Design review of a nanobody against a molybdopterin synthase sulfur carrier subunit

The target was the molybdopterin synthase sulfur carrier subunit from Aeromicrobium, and the site was a partly hydrophobic face of strands and loops bordered by charged residues.

Target sequence: MTRIRLFAAARHSVGRAEFGLEELDLNDPTTVGAIIEALSGYAPGARRVLEGCSVLVDGERRSSGGRVEGAQTVDLLPPFAGG

Starting nanobody sequence: QVQLQESGGGLVQPGGSLRLSCAASGLSISTELMSWYRQAPGKERELVATTIGGGSFAQYADSVKGRFTISRDNAKNTVSLQMNSLKPEDTAVYYCNLDVPSDYGSIEYWGQGTQVTVSS

Numbering is sequential along each chain and follows no antibody scheme. All structures and binding effects were computed, and none was measured.

In the starting model, binder Leu33 in CDR1 and Ile52 and Phe57 in CDR2 together covered target Phe7, Leu56 and Leu77, while binder Leu47, Gln59 and Ala61 surrounded target Phe80. Binder Glu32 and Asp99 formed salt bridges with target Arg5 and Arg11 respectively, and CDR3 ran alongside target Arg16, Ala17 and Glu18. Each trial was built on the current lead and compared with it, beginning with this design.

In trial 1, predicted affinity after p.Phe57Met + p.Tyr104Asp was reduced. Binder Phe57 had rested on target Ser54, Leu56 and Leu77, whereas methionine reached only Leu56. Aspartate gave up the tyrosine's packing on target Arg16, and binder Asp103 lost its backbone hydrogen bond to target Ala17. Removing either ring could have caused the decline.

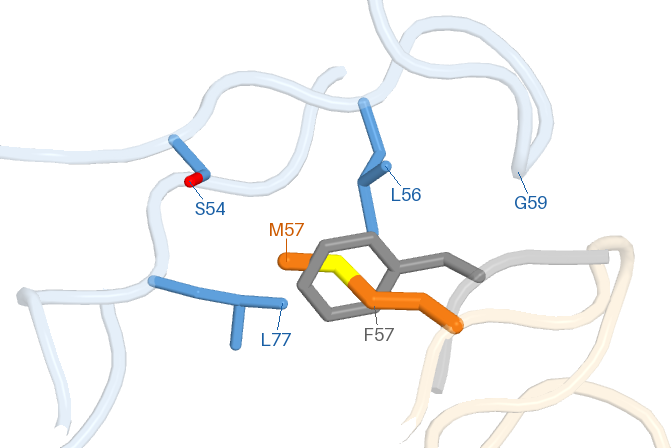
The change p.Phe57Met, with the old side chain gray, the new one orange, and target Ser54, Leu56 and Leu77 blue. Only one of the repeated predictions is pictured each time, with dashes for its possible hydrogen bonds; only those that persist from model to model count as bonds in the text.

Grafting p.Gly55Tyr onto the current lead in trial 2 loosened its modelled grip. The glycine had only grazed target Asp58 and Gly59. The variant could not be placed reliably, so contacts offered no explanation.

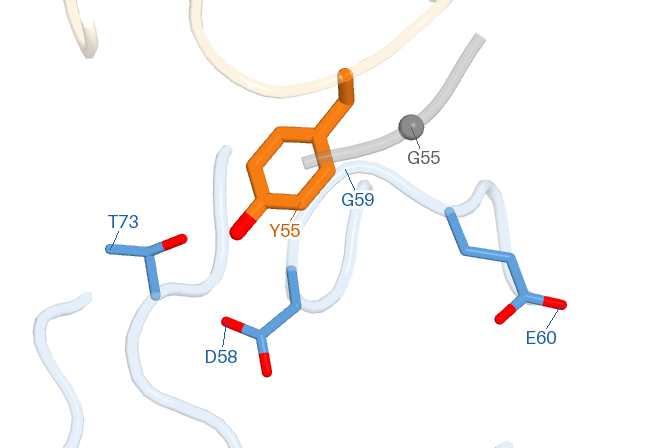
The change p.Gly55Tyr with target Asp58, Gly59, Glu60 and Thr73.

With p.Asp103Glu + p.Ser106Glu in trial 3, predicted binding went down. Binder Glu106 gained a salt bridge to target Arg11, but Glu103 lost the backbone hydrogen bonds to target Ala17 and Glu18, and binder Phe57 left target Ser54. The new charge pair apparently could not repay those losses.

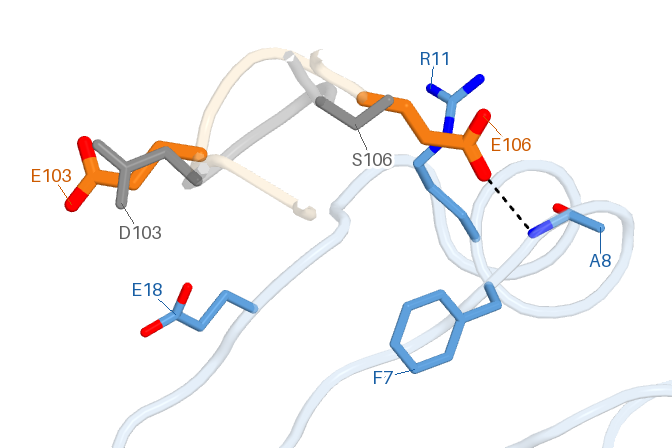
The changes p.Asp103Glu + p.Ser106Glu with target Phe7, Arg11 and Glu18.

Once p.Ile52Gln + p.Gly53Tyr was made in trial 4, the predicted interaction was undermined. Binder Ile52 had lain against target Phe7, Leu56 and Asp75, with Gly53 just reaching target Gly59. No dependable structure emerged, so a polar group on the hydrophobic patch and crowding from the tyrosine remained only possible causes.

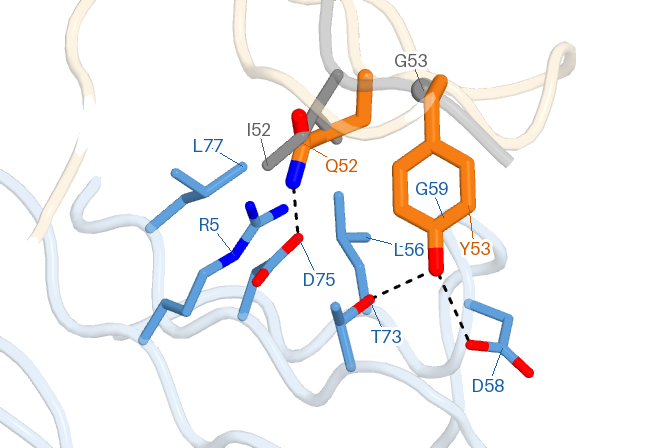
The changes p.Ile52Gln + p.Gly53Tyr with target Leu56, Gly59, Asp75 and Leu77.

In trial 5, p.Ser106Trp amounted to a large downgrade in predicted binding. The small serine had brushed target Arg11. Tryptophan may have been too bulky there, although the variant's placement was too uncertain to show this.

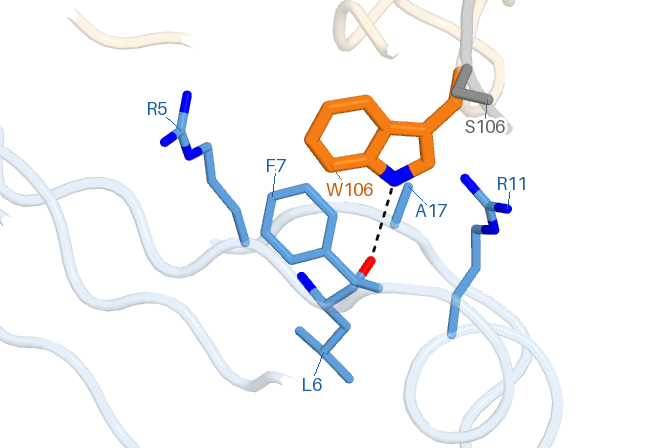
The change p.Ser106Trp with target Phe7, Arg11 and Ala17.

In trial 6, predicted affinity after p.Gly105Asp improved. Like the glycine, the aspartate made only glancing contact with target Arg11 and Ala17, but its neighbours shifted. Binder Asp103 gained a salt bridge to target Arg16 and escaped the like charge of target Glu18, while binder Tyr104 gained a backbone hydrogen bond to target Ala17. Binder Phe57 slipped off target Ser54. The benefit was probably indirect, through a better seated CDR3, and this variant became the current lead.

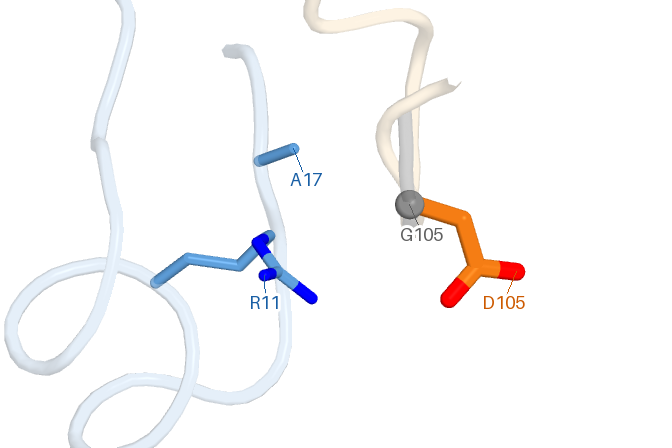
The change p.Gly105Asp with target Arg11 and Ala17.

Adding p.Gln59Tyr + p.Asp99Trp in trial 7 greatly loosened the modelled grip. Binder Gln59 had rested on target Phe80, and binder Asp99 on target Phe7. Larger rings may not have fitted these occupied spaces, but the complex was not modelled with confidence and neither change was tested alone.

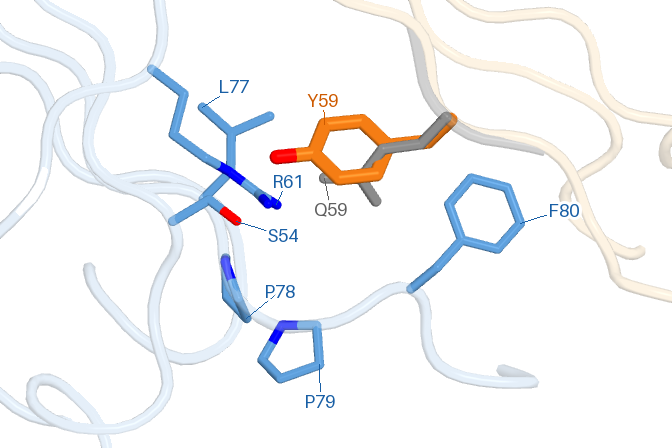
The change p.Gln59Tyr, with the variant laid onto the earlier pose, beside target Leu77, Pro78, Pro79 and Phe80.

When p.Gly55Tyr was made on the current lead in trial 8, predicted binding went down. This time the tyrosine lay against target Asp58 and Gly59 and hydrogen bonded to the Asp58 backbone, where glycine had hardly made contact. These gains did not explain the result. Glycine allows backbone shapes that other residues resist, and CDR2 may have needed that freedom.

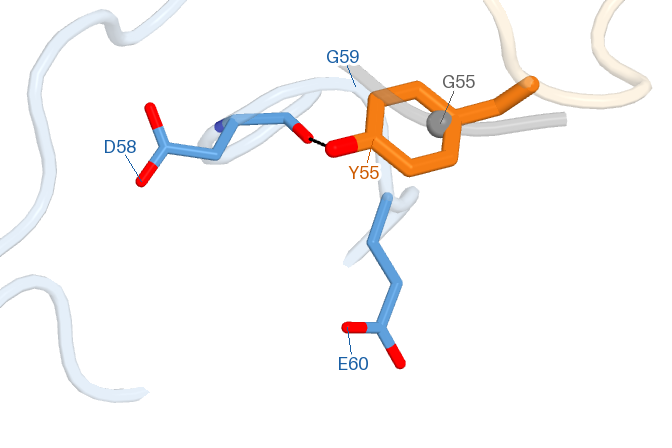
The change p.Gly55Tyr with target Asp58, Gly59 and Glu60.

Once p.Glu32Phe + p.Asp99Glu + p.Asp103Leu was made in trial 9, the computed interaction was weakened. The longer binder Glu99 formed a salt bridge with target Arg11 and a hydrogen bond to the backbone of target Ala8, and CDR2 gained some packing. However, binder Phe32 and Leu103 gave up the salt bridges to target Arg5 and Arg16, and binder Pro101 left target Ala17. The losses seemingly outweighed the gains, even though Leu103 kept its backbone pairing.

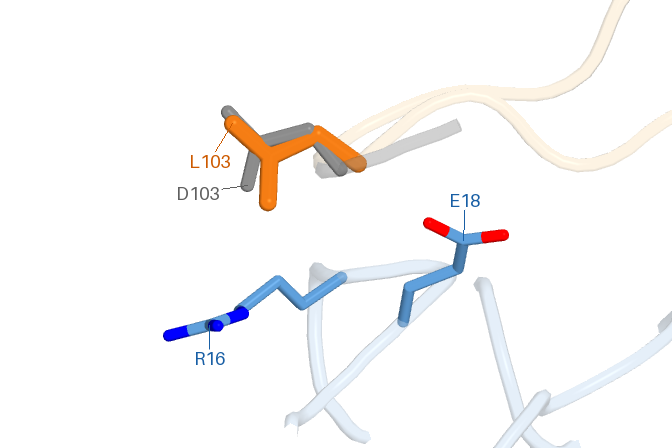
The change p.Asp103Leu with target Arg16 and Glu18.

In trial 10, p.Ile52Gln + p.Gly53Pro + p.Ser56Arg was a large downgrade in expected binding. Binder Ile52 had contacted target Phe7 and Asp75, and binder Ser56 had made a backbone hydrogen bond to target Glu60. The variant had no trustworthy placement. Polarity at position 52 was again a suspect, as were the rigid proline and the bulky arginine.

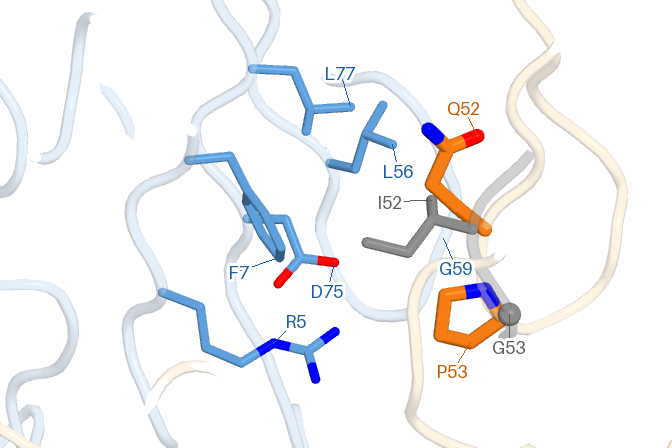
The changes p.Ile52Gln + p.Gly53Pro with target Phe7, Leu56, Gly59 and Asp75.

In trial 11, predicted affinity after p.Ile52Phe + p.Phe57Ile + p.Ser106Leu was sharply reduced. Binder Phe52 extended its reach to target Leu56 and Leu77, binder Ile57 stayed on Leu56, and binder Leu106 leaned on target Arg11. Meanwhile binder Leu33 lost target Leu77, and binder Asp103 lost its backbone pairing with target Ala17 and Glu18. The larger side chains may have gained local packing by displacing the rest of the interface.

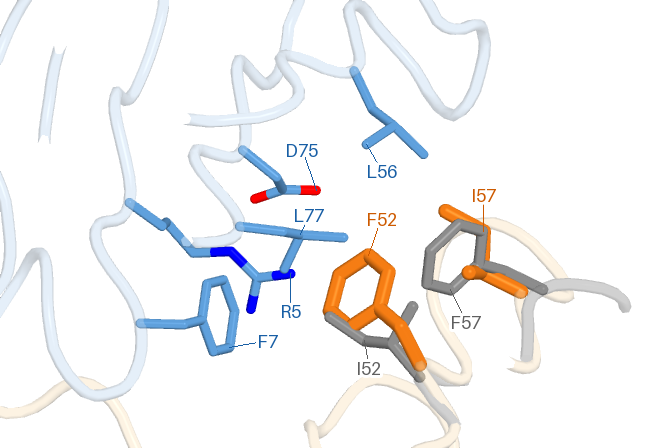
The changes p.Ile52Phe + p.Phe57Ile, with the old binder laid onto the new pose, beside target Phe7, Leu56, Asp75 and Leu77.

Grafting p.Glu32Val + p.Gly55Gln + p.Asp99Glu onto the current lead in trial 12 loosened its predicted grip. Binder Glu99 again bridged to target Arg11, and binder Gln55 settled against target Gly59, but valine could not keep the salt bridge to target Arg5. As in trial 9, this suggested that binder Glu32 mattered, although both trials also carried Glu99 and this one removed Gly55.

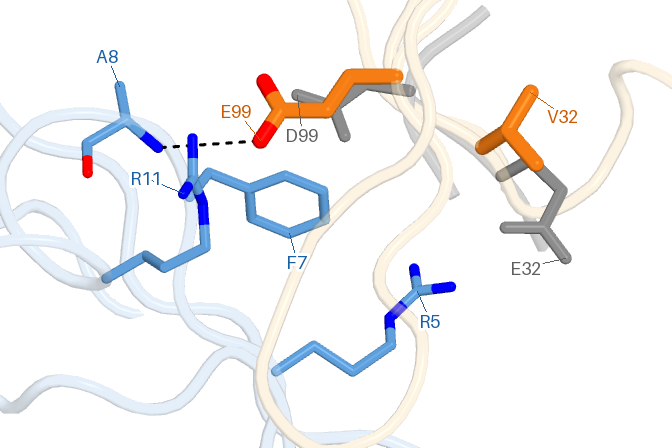
The changes p.Glu32Val + p.Asp99Glu with target Arg5, Phe7, Ala8 and Arg11.

With p.Thr50Val + p.Ile52Leu + p.Glu108Gln in trial 13, predicted binding went up. Binder Leu52 added target Leu56 and Leu77 to the isoleucine's contacts, and binder Phe57 regained target Ser54. Binder Val50, like the threonine, only skimmed target Leu77 and Phe80, and binder Gln108 came just within reach of target Arg11. Binder Asp99 lost its packing on target Phe7, and binder Tyr104 its backbone bond to target Ala17. Leucine branches further from the backbone than isoleucine and plausibly fitted the patch better at the same size, but no variant isolated it. All three changes were carried forward.

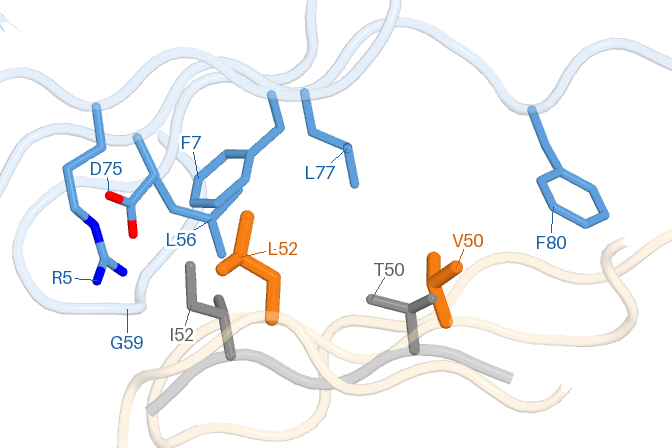
The changes p.Thr50Val + p.Ile52Leu with target Phe7, Leu56, Asp75, Leu77 and Phe80.

Once p.Pro101Tyr + p.Tyr104Asp + p.Ser106Gln was made in trial 14, the modelled interaction was severely undermined. Binder Pro101 had nestled among target Arg5, Phe7 and Ala17, whereas tyrosine kept Phe7 and turned to target Ala8 and Arg11. Binder Asp104 left target Arg16, and binder Gln106 lost the serine's hydrogen bond to Arg11. The salt bridge to Arg5 and the backbone pairing of binder Asp103 also disappeared, suggesting that CDR3 had shifted out of register.

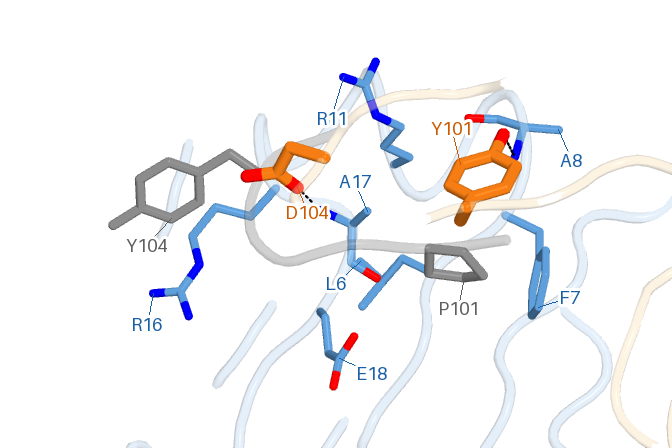
The changes p.Pro101Tyr + p.Tyr104Asp with target Phe7, Ala8, Arg11, Arg16 and Ala17.

In trial 15, p.Phe57Tyr + p.Asp103Ile was a downgrade in predicted binding. Binder Tyr57 kept target Leu56 and Leu77 but lost target Ser54 and Arg61, and binder Leu52 came off target Phe7. Binder Ile103 retained the backbone pairing without the salt bridge to target Arg16. Either the added hydroxyl or the branched hydrophobic side chain could have been responsible.

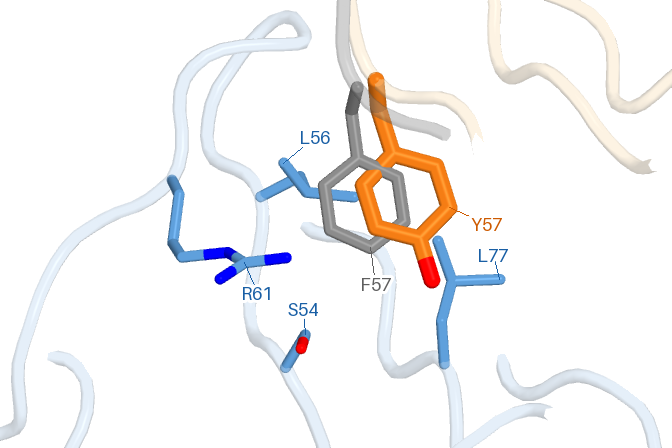
The change p.Phe57Tyr with target Ser54, Leu56, Arg61 and Leu77.

In trial 16, computed affinity after p.Val50Thr + p.Asp99His + p.Ser106Ala was greatly reduced. Target Arg11 lost both its salt bridge from binder Asp99 and its hydrogen bond from binder Ser106. Binder Pro101 left target Arg5 and Ala17, and the backbone pairing of binder Asp103 was partly broken. New contacts, including binder Thr50 on target Phe80 and binder His99 on target Phe7, apparently did not compensate.

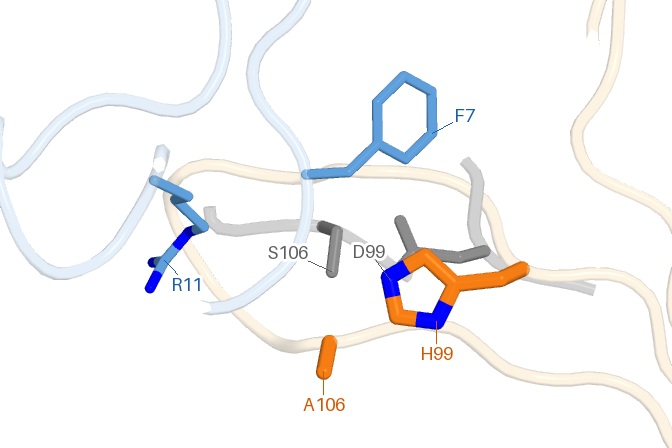
The changes p.Asp99His + p.Ser106Ala with target Phe7 and Arg11.

Adding p.Gly55Tyr to the current lead in trial 17 loosened its modelled grip. Glycine had lightly touched target Gly59, and tyrosine found no lasting partner. Binder Leu52 lost target Leu77, although binder Asp99 regained target Phe7. This was again consistent with a loop that needed glycine for its shape.

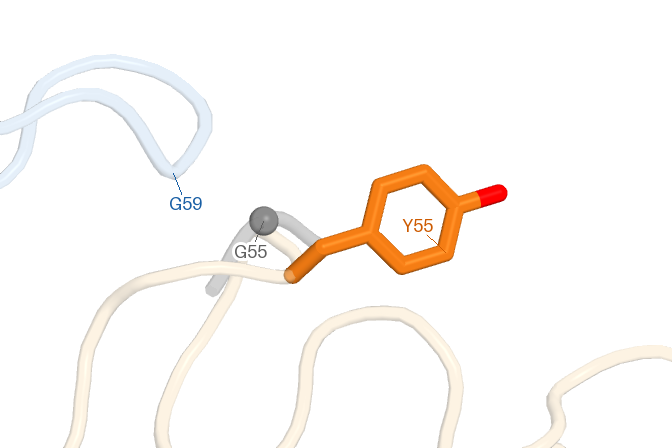
The change p.Gly55Tyr with target Gly59.

With p.Asp103Gly + p.Ser106Ala in trial 18, predicted binding went up. Binder Gly103 gave up the salt bridge to target Arg16 but kept the backbone bonds to target Ala17 and Glu18, and binder Ala106 gave up the hydrogen bond to target Arg11. In return, binder Tyr104 recovered its backbone bond to Ala17, and binder Asp99 packed on target Phe7. Smaller side chains may have let CDR3 settle more closely, and both changes were kept. Alanine at 106 was therefore unlikely to explain trial 16 by itself.

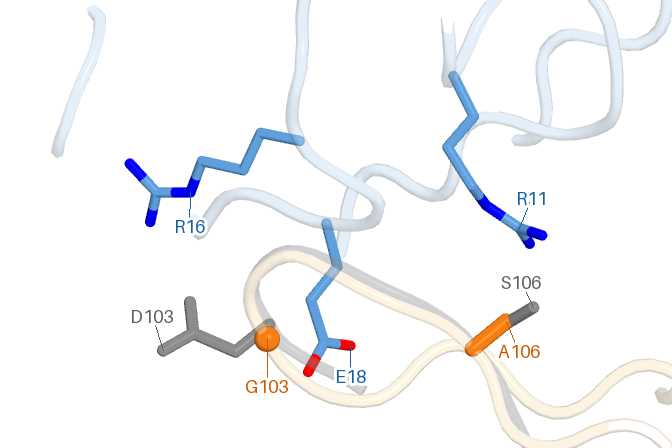
The changes p.Asp103Gly + p.Ser106Ala with target Arg11, Arg16 and Glu18.

The design from trial 18 was the best overall, with a confidently modelled interface and far better predicted binding than the start. It carried p.Thr50Val + p.Ile52Leu + p.Asp103Gly + p.Gly105Asp + p.Ser106Ala + p.Glu108Gln.

Final sequence: QVQLQESGGGLVQPGGSLRLSCAASGLSISTELMSWYRQAPGKERELVAVTLGGGSFAQYADSVKGRFTISRDNAKNTVSLQMNSLKPEDTAVYYCNLDVPSGYDAIQYWGQGTQVTVSS

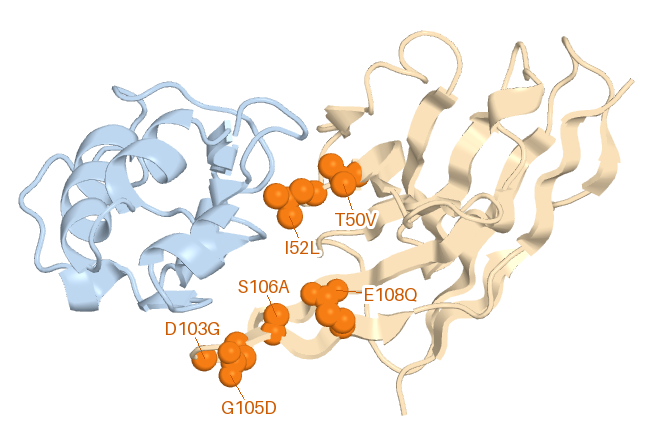
The whole final complex, with the target pale blue, the binder pale orange and side chains that differ from the start as orange spheres.

The predictions favored close hydrophobic cover of target Phe7, Leu56 and Leu77 by binder Leu33, Leu52 and Phe57, with binder Leu47, Val50, Gln59 and Ala61 around target Phe80. At the rim they favored acids at binder positions 32 and 99, glutamate facing target Arg5 and aspartate facing target Arg11. In CDR3 they favored backbone pairing with target Ala17 and Glu18, in a binder loop with proline at 101, glycine at 103, tyrosine at 104, aspartate at 105 and a small residue at 106.

The clearest things to avoid, each disfavored in the predictions as a single change, were tyrosine in place of binder Gly55 and tryptophan at 106. Glutamine or phenylalanine at binder position 52, and replacements of binder Glu32, Gly53, Phe57, Gln59, Asp99, Pro101 or Tyr104, were also disfavored, but were tested only in combinations. Every variant seen to break the backbone pairing at binder position 103 was predicted to bind less well, whatever side-chain contacts it gained.